The target was a polyhydroxyalkanoic acid system protein from Bradymonadaceae, or possibly one domain of it. Its site combined hydrophobic side chains on helices and strands with charged residues in nearby loops.

Target sequence: MADITIRRAHGMDHAEAKDKVHQIVDDLDYVDTAKWNGDGTKADIKGKGFKGDVAVTDTELVVNINLKLFAKPLKGKIEDQINKRMDSYFA

Starting antibody Fv: VH: EVQLVESGGGLVQPGRSLRLSCTTSGFTLSRYDISWFRQAPGKGLEWVGFIMFILGVTTAEYAAFVKGRFTISRDDSRSIAYLQMTSLKPEDTAVYYCSRTDDNGTAFAYWGQGTLVTVSS VL: DILMTQTPLSLSVTPGQPASISCKSSQSLVDSDGDIYLYWYLQKPGQSPQLLIYEASNRASGVPERFSGSGSGTDFTLKIRRVEAEDVGVYYCMQAYGVTRTFGQGTKVEIK

Co-folded model of the target and the binder:
């Protein structure tokens, strides 16, 4: 079970949603690595204090984050910021 | 090269405030964690707190003895981290060090030279 | 807070002889991925601390091979295979398991 799971309905067609999620991942400068699957619908991401994945389905964007031990007490602050950032992308 | 230089130490009366600076170079401050440590004369090392950057979030955590008296902040445009100390006590007398973490947030390979704070009447 | 206990607190060593320092933590410093959050520092007289060993057993950059770290769980050891004059100072173990950081009391190493 991921430490943080965030889901957002995107309201876009599949091609638009894929383009958007790639733009979002590319804009995240705190992501050290991103490894996309063969059809570009899911990325495994890593950075300081975390690993996770970002996926797009026909209907929603799904973000899963696992935190390293030293970052777990910060889960609430991190989740709040991710939610605010997602709100700005899908406003 | 990574460098950290502490400044702002000196003699201060009990109950007063003092701000220490940690001037950094050789890395992008907004991307890294800065920790403050202290060492009272003739005593061991003690962690004071840190300001960390995780998943786009900047936040600070403190050792229990701080009890809300100290605040760690930073000015990314000037590459300076700060330790604001208030309600200072004689037991806060120490050399204060700033240090930058490794990429995992746990190892402190880069240290400044320290700055002495003396809290005395 | 995780309590860190070092033994001995003072050690007097003949040059060229081995030295061993023990560090015990009040709880395991190993996470579910197997990572170990135990670190060793040396503070030479009049200097800032310097990192010697990270994650229990890895030498930091520039640290001579005579230094080695070992242990897991709650019991950790720093060894100096052959002590040299430049090794004098105070050795600290530190935990970085959770959000806090705690040092041992320090072990002062002197040449006799």
């Amino acid at each position: 079970m991921a430490d943080i799971t965030i889901r957002r309905a995107h309201g876009m067609d599949h091609a638009e949603a894929k383009d958007k999620v790639h733009q979002i991942v590319d804009d995240l400068d705190y992501v050290d690595t991103a490894k996309w699957n063969g059809d570009g619908t899911k990325a495994d991401i890593k950075g300081k204090g975390f690993k996770g994945d970002v996926a797009v389905t026909d209907t929603e964007l799904v973000v899963n984050i696992n935190l390293k031990l030293f970052a777990k007490p910060l889960k609430g602050k991190i989740e709040d910021q991710i939610n605010k950032r997602m709100d700005s992308y899908f406003a | 090269e990574v460098q950290l230089v502490e400044s702002g130490g000196g003699l201060v009366q009990p109950g007063r405030s003092l701000r220490l600076s940690c001037t950094t170079s050789g890395f992008t401050l907004s991307r890294y964690d800065i920790s403050w440590f202290r060492q009272a004369p003739g005593k061991g090392l003690e962690w004071v707190g840190f300001i960390m950057f995780i998943l786009g979030v900047t936040t600070a955590e403190y050792a229990a003895f701080v009890k809300g008296r100290f605040t760690i902040s930073r000015d990314d445009s000037r590459s300076i981290a700060y330790l604001q100390m208030t309600s200072l006590k004689p037991e806060d007398t120490a050399v204060y060090y700033c240090s930058r973490t490794d990429d995992n947030g746990t190892a402190f390979a880069y240290w400044g030279q320290g700055t002495l704070v003396t809290v005395s009447s | 807070d995780i309590l860190m206990t070092q033994t001995p607190l003072s050690l007097s060593v003949t040059p060229g002889q081995p030295a061993s320092i023990s560090c015990k933590s009040s709880q395991s410093l190993v996470d579910s991925d197997g990572d170990i959050y135990l670190y060793w520092y040396l503070q030479k007289p009049g200097q800032s601390p310097q990192l010697l060993i990270y994650e229990a057993s890895n030498r930091a950059s520039g640290v001579p091979e005579r230094f080695s770290g070992s242990g897991s769980g709650t019991d950790f050891t720093l060894k100096i295979r052959r002590v040299e004059a430049e090794d004098v100072g105070v050795y600290y173990c530190m935990q970085a398991y959770g959000v806090t950081r705690t040092f041992g009391q320090g072990t002062k190493v002197e040449i006799k």

All structures and outcomes here were computed predictions, untested by experiment. Numbering runs sequentially along each chain, and antibody residues are marked heavy or light.

At the start, CDR-H2 lay against the hydrophobic surface, with heavy Leu55 among target Tyr30, Phe50, Ile65 and Ile78. Salt bridges joined heavy Arg31 to target Asp29, heavy Asp33 to target Lys48, and light Asp31, Asp33 and Asp35 to target Lys68. Each variant was made from, and compared with, the best design so far, called the parent.

The first variant combined heavy aspartate 33 to asparagine, heavy leucine 55 to tryptophan, heavy aspartate 103 to lysine and light aspartate 31 to glycine. It came out far behind in the prediction, and the antibody could not be placed reliably. Removing acidic partners of target Lys48 and Lys68 may have hurt, as may the bulk of tryptophan, but their effects could not be separated.

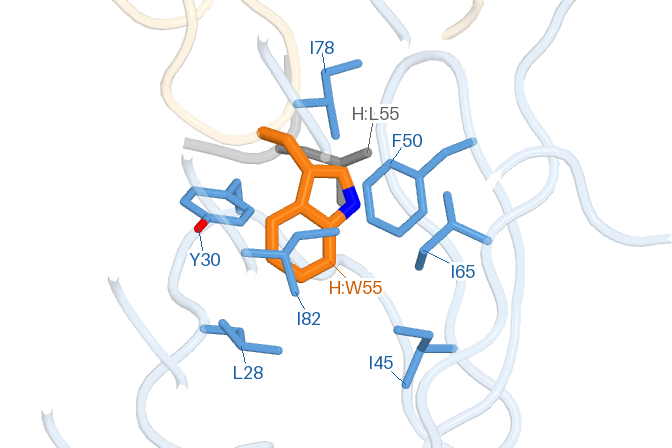
Heavy leucine 55 (gray) to tryptophan (orange), with target residues including Tyr30, Phe50 and Ile78 in blue. Throughout, dashed lines are the polar contacts of just the one model drawn; a bond that most other predictions lack is treated as absent in the text.

Heavy leucine 55 to aspartate was predicted to bind worse. Aspartate still met target Tyr30, Phe50 and Ile78 but no longer reached Ile65. Heavy Met52 also lost target Leu74, and heavy Thr59 its hydrogen bond to target Lys77. Burying a carboxylate among nonpolar groups probably cost hydration that nothing repaid.

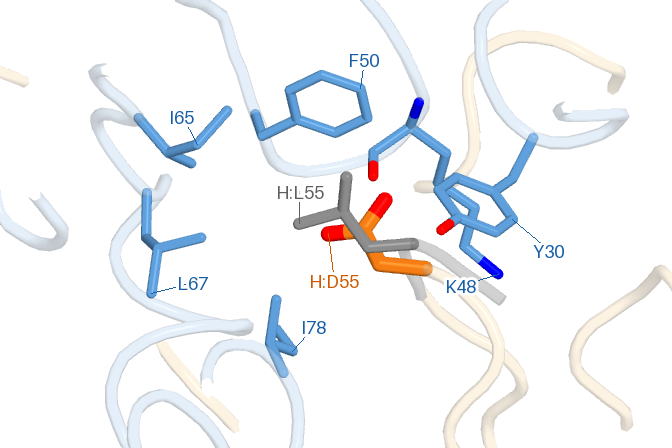
Heavy leucine 55 to aspartate, with target Tyr30, Phe50, Ile65 and Ile78.

Heavy leucine 55 to methionine came out ahead in the prediction and became the parent. Methionine kept leucine's partners, while contact with target Leu74 passed from heavy Met52 to heavy Ile54. A flexible, unbranched side chain may have fitted the hydrophobic cluster more comfortably.

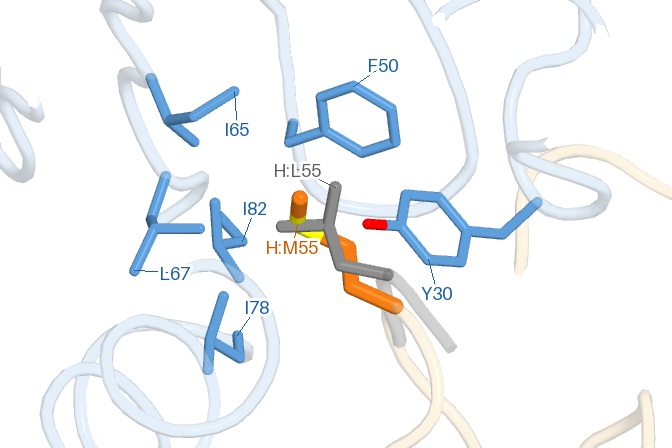
Heavy leucine 55 to methionine, with target Tyr30, Phe50, Ile65 and Ile78.

In CDR-H3, heavy threonine 101 to asparagine was predicted to stabilize the complex and was kept. Threonine had made no lasting contact, whereas asparagine grazed target Lys48. Nearby, heavy Asn104 gained packing and a hydrogen bond with target Asp32, suggesting an indirect effect through the loop's position.

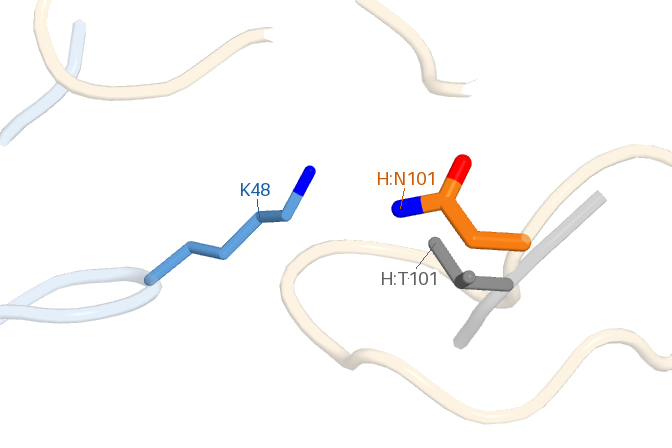
Heavy threonine 101 to asparagine, with target Lys48.

Changing heavy aspartate 33 to proline, in CDR-H1, was predicted to destabilize the complex. Proline touched target Lys48 but could not pair with its charge. Also lost were the heavy Arg31 salt bridge, the backbone hydrogen bond from heavy Phe53 to target Lys48, and the contact of heavy Val57 with target Gln81, so the disturbance apparently spread.

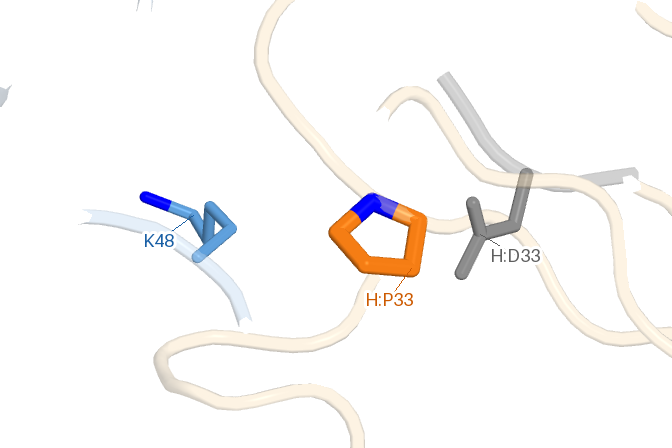
Heavy aspartate 33 to proline, with target Lys48.

The variant with heavy isoleucine 54 to valine was predicted to bind better and became the parent. This CDR-H2 residue kept target Ala71 and Leu74 while giving up Phe70. The contacts alone did not explain the gain, though a smaller side chain may have eased crowding.

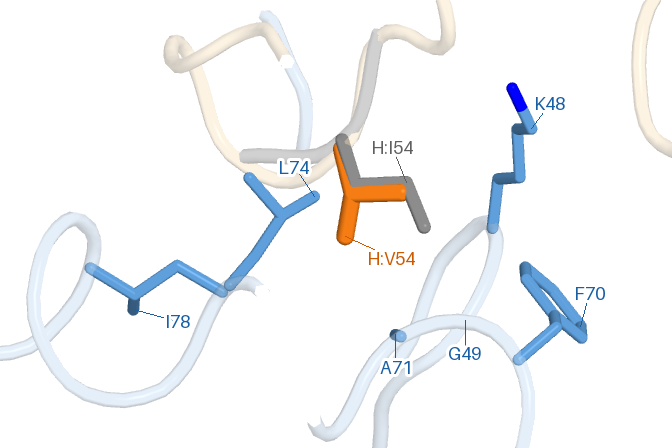
Heavy isoleucine 54 to valine, with target Phe70, Ala71 and Leu74.

Returning heavy methionine 55 to leucine put the design behind in the prediction. Leucine retained target Tyr30, Phe50 and Ile78 but lost Ile65, again suggesting that methionine fitted this cluster more closely.

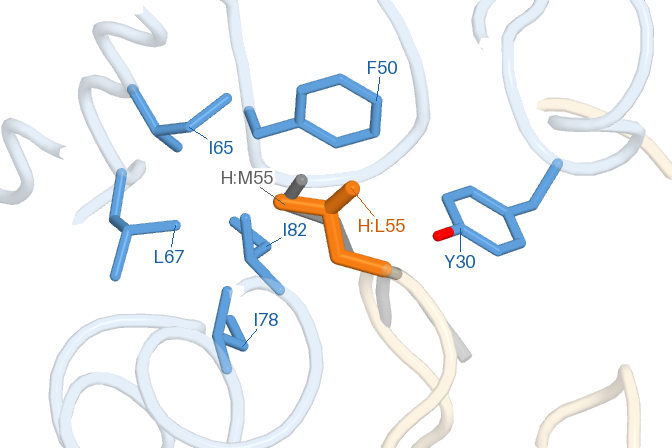
Heavy methionine 55 to leucine, with target Tyr30, Phe50, Ile65 and Ile78.

The next variant combined heavy methionine 52 to leucine, heavy phenylalanine 53 to valine, heavy threonine 58 to serine and light glycine 98 to serine. It came out ahead in the prediction, and all four substitutions were carried forward. Heavy Leu52 reached target Leu74 as well as Phe70, and heavy Glu61, in the framework, gained contact with target Pro73. Heavy Val53 and Ser58 preserved backbone hydrogen bonds to target Lys48 and Lys77, respectively, while light Ser98 still only brushed target Leu69 and Phe70. Broader packing along the helical surface may have helped, but no substitution could be credited alone.

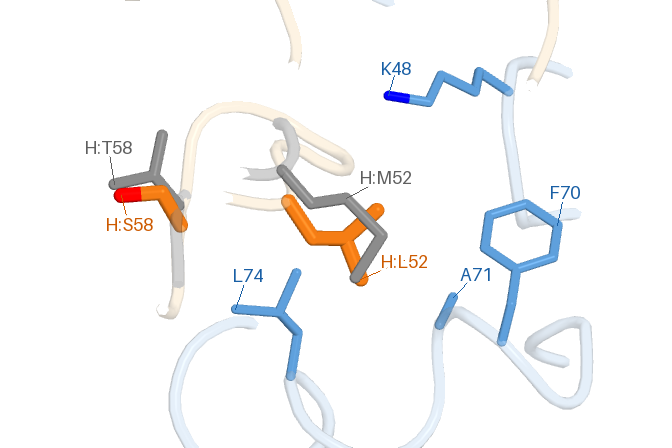
Heavy methionine 52 to leucine and threonine 58 to serine, with target Lys48, Phe70, Ala71 and Leu74.

Heavy asparagine 104 to histidine left predicted binding about the same, and the parent stayed. By then the asparagine only skimmed target Asp32 and Lys48, so histidine's lack of a consistent contact probably cost little.

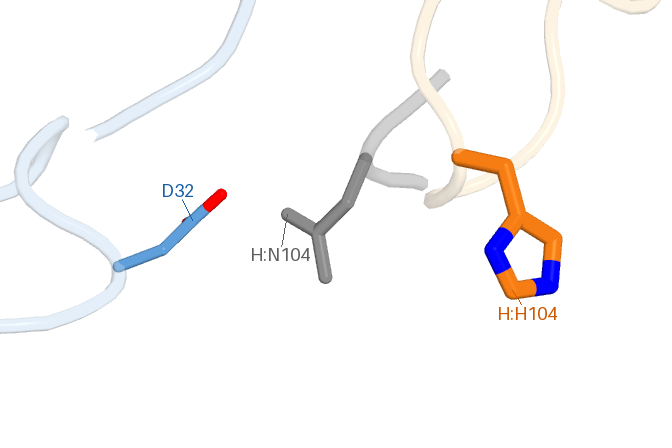
Heavy asparagine 104 to histidine, with target Asp32.

In CDR-L1, light tyrosine 37 to phenylalanine came out level in the prediction and was not kept. The ring stayed against target Phe70 and added contact with Lys68. The tyrosine hydroxyl therefore seemed dispensable.

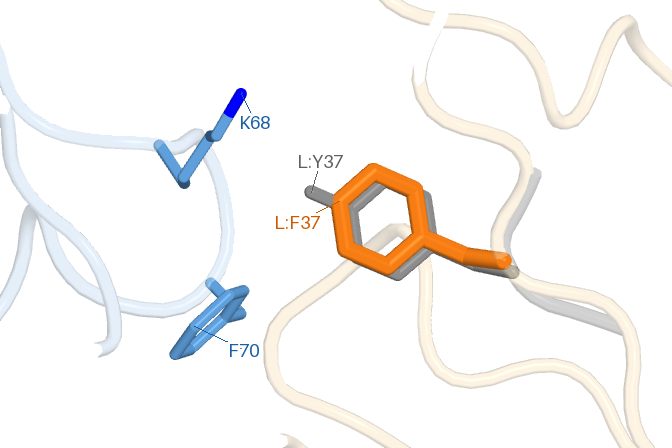
Light tyrosine 37 to phenylalanine, with target Lys68 and Phe70.

With heavy serine 58 to glutamine, predicted stability was essentially unchanged, and serine was retained. Both made the backbone hydrogen bond to target Lys77, an interaction that apparently depended little on the side chain.

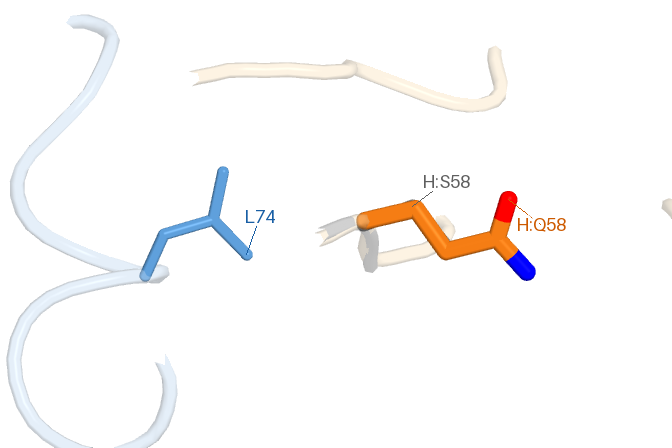
Heavy serine 58 to glutamine, with target Leu74.

Together, heavy leucine 52 to valine, heavy threonine 59 to arginine, heavy asparagine 104 to isoleucine and light valine 99 to leucine were predicted to bind worse. Heavy Val52 kept target Phe70 but lost Leu74, while heavy Arg59 held target Leu74 and added Pro73. Heavy Ile104 retained only a glancing contact with target Lys48, and light Leu99 stayed against target Phe70 and Pro73. Elsewhere, heavy Glu61 lost target Pro73 and heavy Thr106 lost target Phe70. Poorer packing was a plausible cause, though no single substitution could be blamed.

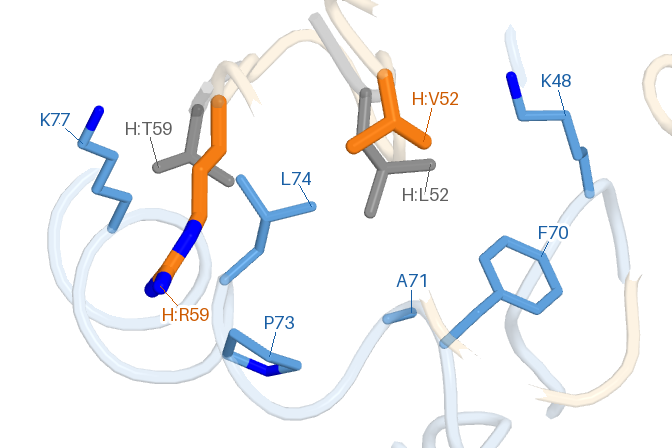
Heavy leucine 52 to valine and threonine 59 to arginine, with target Phe70, Pro73 and Leu74.

Heavy aspartate 33 to glutamate fell behind the parent in the prediction. The salt bridge to target Lys48 survived, so the contacts offered no clear explanation. The extra methylene may have made the pairing geometry less favorable.

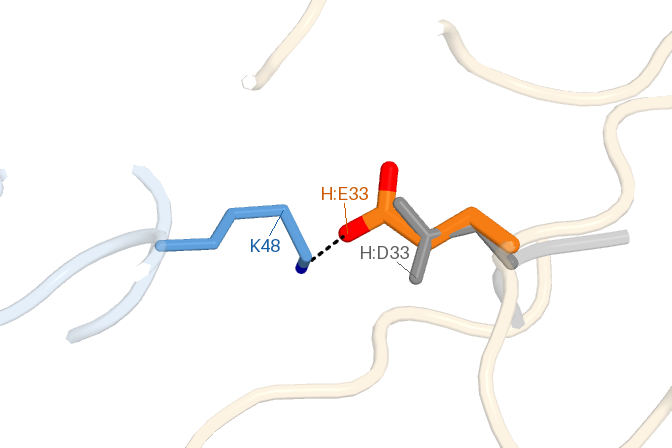
Heavy aspartate 33 to glutamate, with target Lys48.

Another variant joined heavy valine 57 to alanine, heavy asparagine 101 to threonine, heavy asparagine 104 to histidine and light tyrosine 37 to phenylalanine. It was predicted to bind about as well as the parent and was not adopted. Heavy Ala57 kept target Lys77 but lost Leu74, Ile78 and Gln81, and heavy Thr101 lost the faint contact with target Lys48. Meanwhile, heavy His104 rested against target Asp32 and hydrogen-bonded to it, and light Phe37 added target Lys68. Gains may have offset losses, or the lost contacts may have mattered little.

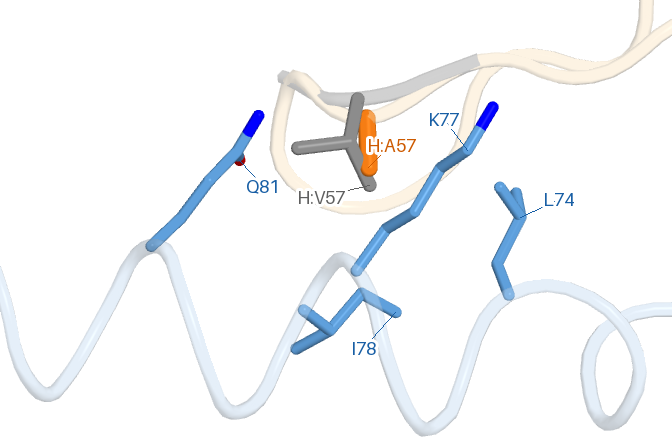
Heavy valine 57 to alanine, with target Leu74, Lys77, Ile78 and Gln81.

Light tyrosine 37 to histidine made no appreciable difference to the prediction, and tyrosine stayed. Packing against target Phe70 gave way to marginal contact with Lys68 and Phe70, suggesting that this ring contributed little.

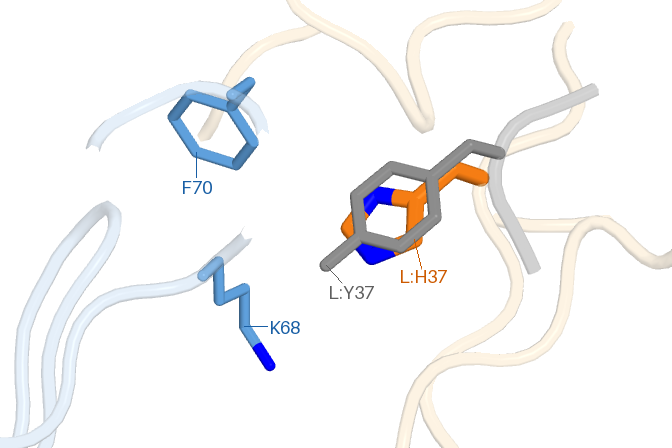
Light tyrosine 37 to histidine, with target Lys68 and Phe70.

In CDR-H2, heavy glycine 56 to phenylalanine was predicted to destabilize the complex greatly. Glycine had only grazed target Tyr30 and Gln81, whereas the ring pressed against Asp29 and Tyr30. The added contact did not explain the loss. Glycine permits backbone angles that are costly for other residues, and the loop may have needed that freedom or simply lacked room.

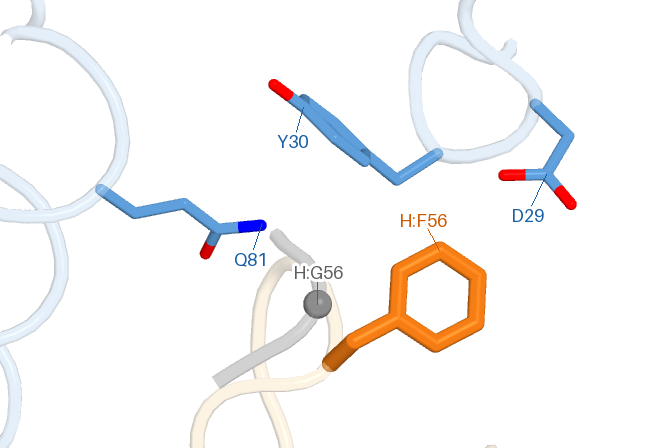
Heavy glycine 56 to phenylalanine, with target Asp29, Tyr30 and Gln81.

Light tyrosine 97 to leucine, in CDR-L3, roughly matched the parent in the prediction and was set aside. Either side chain lay against target Leu69, which light Ser98 now also met more closely. An aromatic ring appeared unnecessary there.

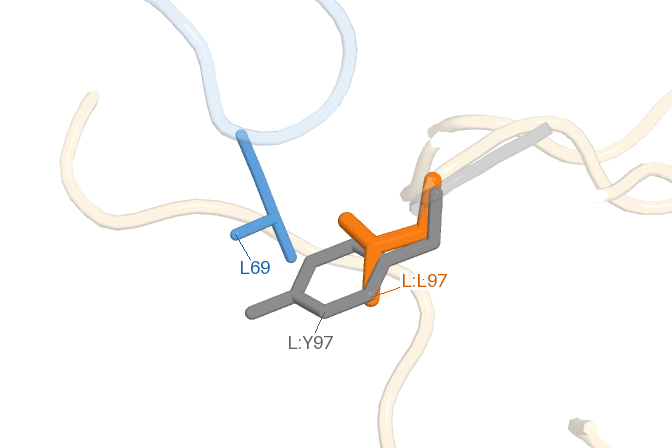
Light tyrosine 97 to leucine, with target Leu69.

Light valine 30 to threonine left predicted binding much as it was, and the parent stood. Neither residue made a persistent target contact from this CDR-L1 position, which probably explained the indifference.

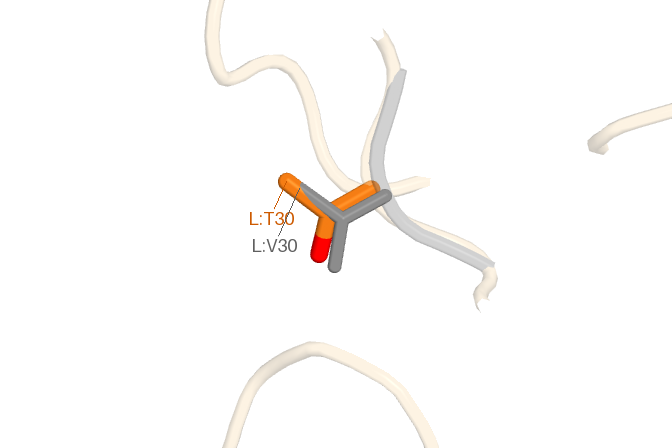
Light valine 30 to threonine, with no target residue near enough to draw.

The best design overall was predicted to bind far better than the start. It carried heavy Leu52, Val53, Val54, Met55, Ser58 and Asn101, together with light Ser98.

Final design: VH: EVQLVESGGGLVQPGRSLRLSCTTSGFTLSRYDISWFRQAPGKGLEWVGFILVVMGVSTAEYAAFVKGRFTISRDDSRSIAYLQMTSLKPEDTAVYYCSRNDDNGTAFAYWGQGTLVTVSS VL: DILMTQTPLSLSVTPGQPASISCKSSQSLVDSDGDIYLYWYLQKPGQSPQLLIYEASNRASGVPERFSGSGSGTDFTLKIRRVEAEDVGVYYCMQAYSVTRTFGQGTKVEIK

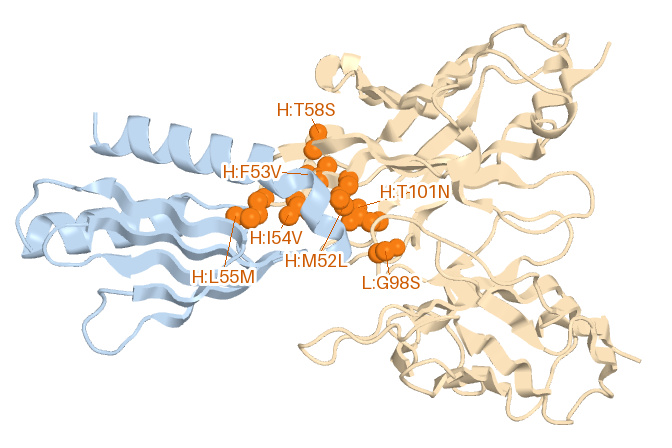
The whole final complex, with the target pale blue, the binder pale orange and side chains that differ from the start as orange spheres.

For this target, the predictions favored a closely fitted hydrophobic CDR-H2. Methionine was preferred at heavy 55, among target Tyr30, Phe50, Ile65 and Ile78, and compact valine at heavy 54, beside target Ala71 and Leu74. Heavy Leu52 and Val57 and light Val99 covered more of the helical surface, although their individual worth was not isolated. Heavy 53 and 58 supplied backbone hydrogen bonds that survived changes of side chain.

Around that core, the favored designs kept complementary charges: a short acidic side chain at heavy 33 for target Lys48, heavy Arg31 for target Asp29, and light Asp31, Asp33 and Asp35 for target Lys68, with light Asp33 also reaching target Lys51. Heavy 58 and 104 and light 30, 37 and 97 tolerated the single substitutions tried. The predictions argued against aspartate at heavy 55, proline or glutamate at heavy 33, and especially a bulky ring in place of heavy Gly56.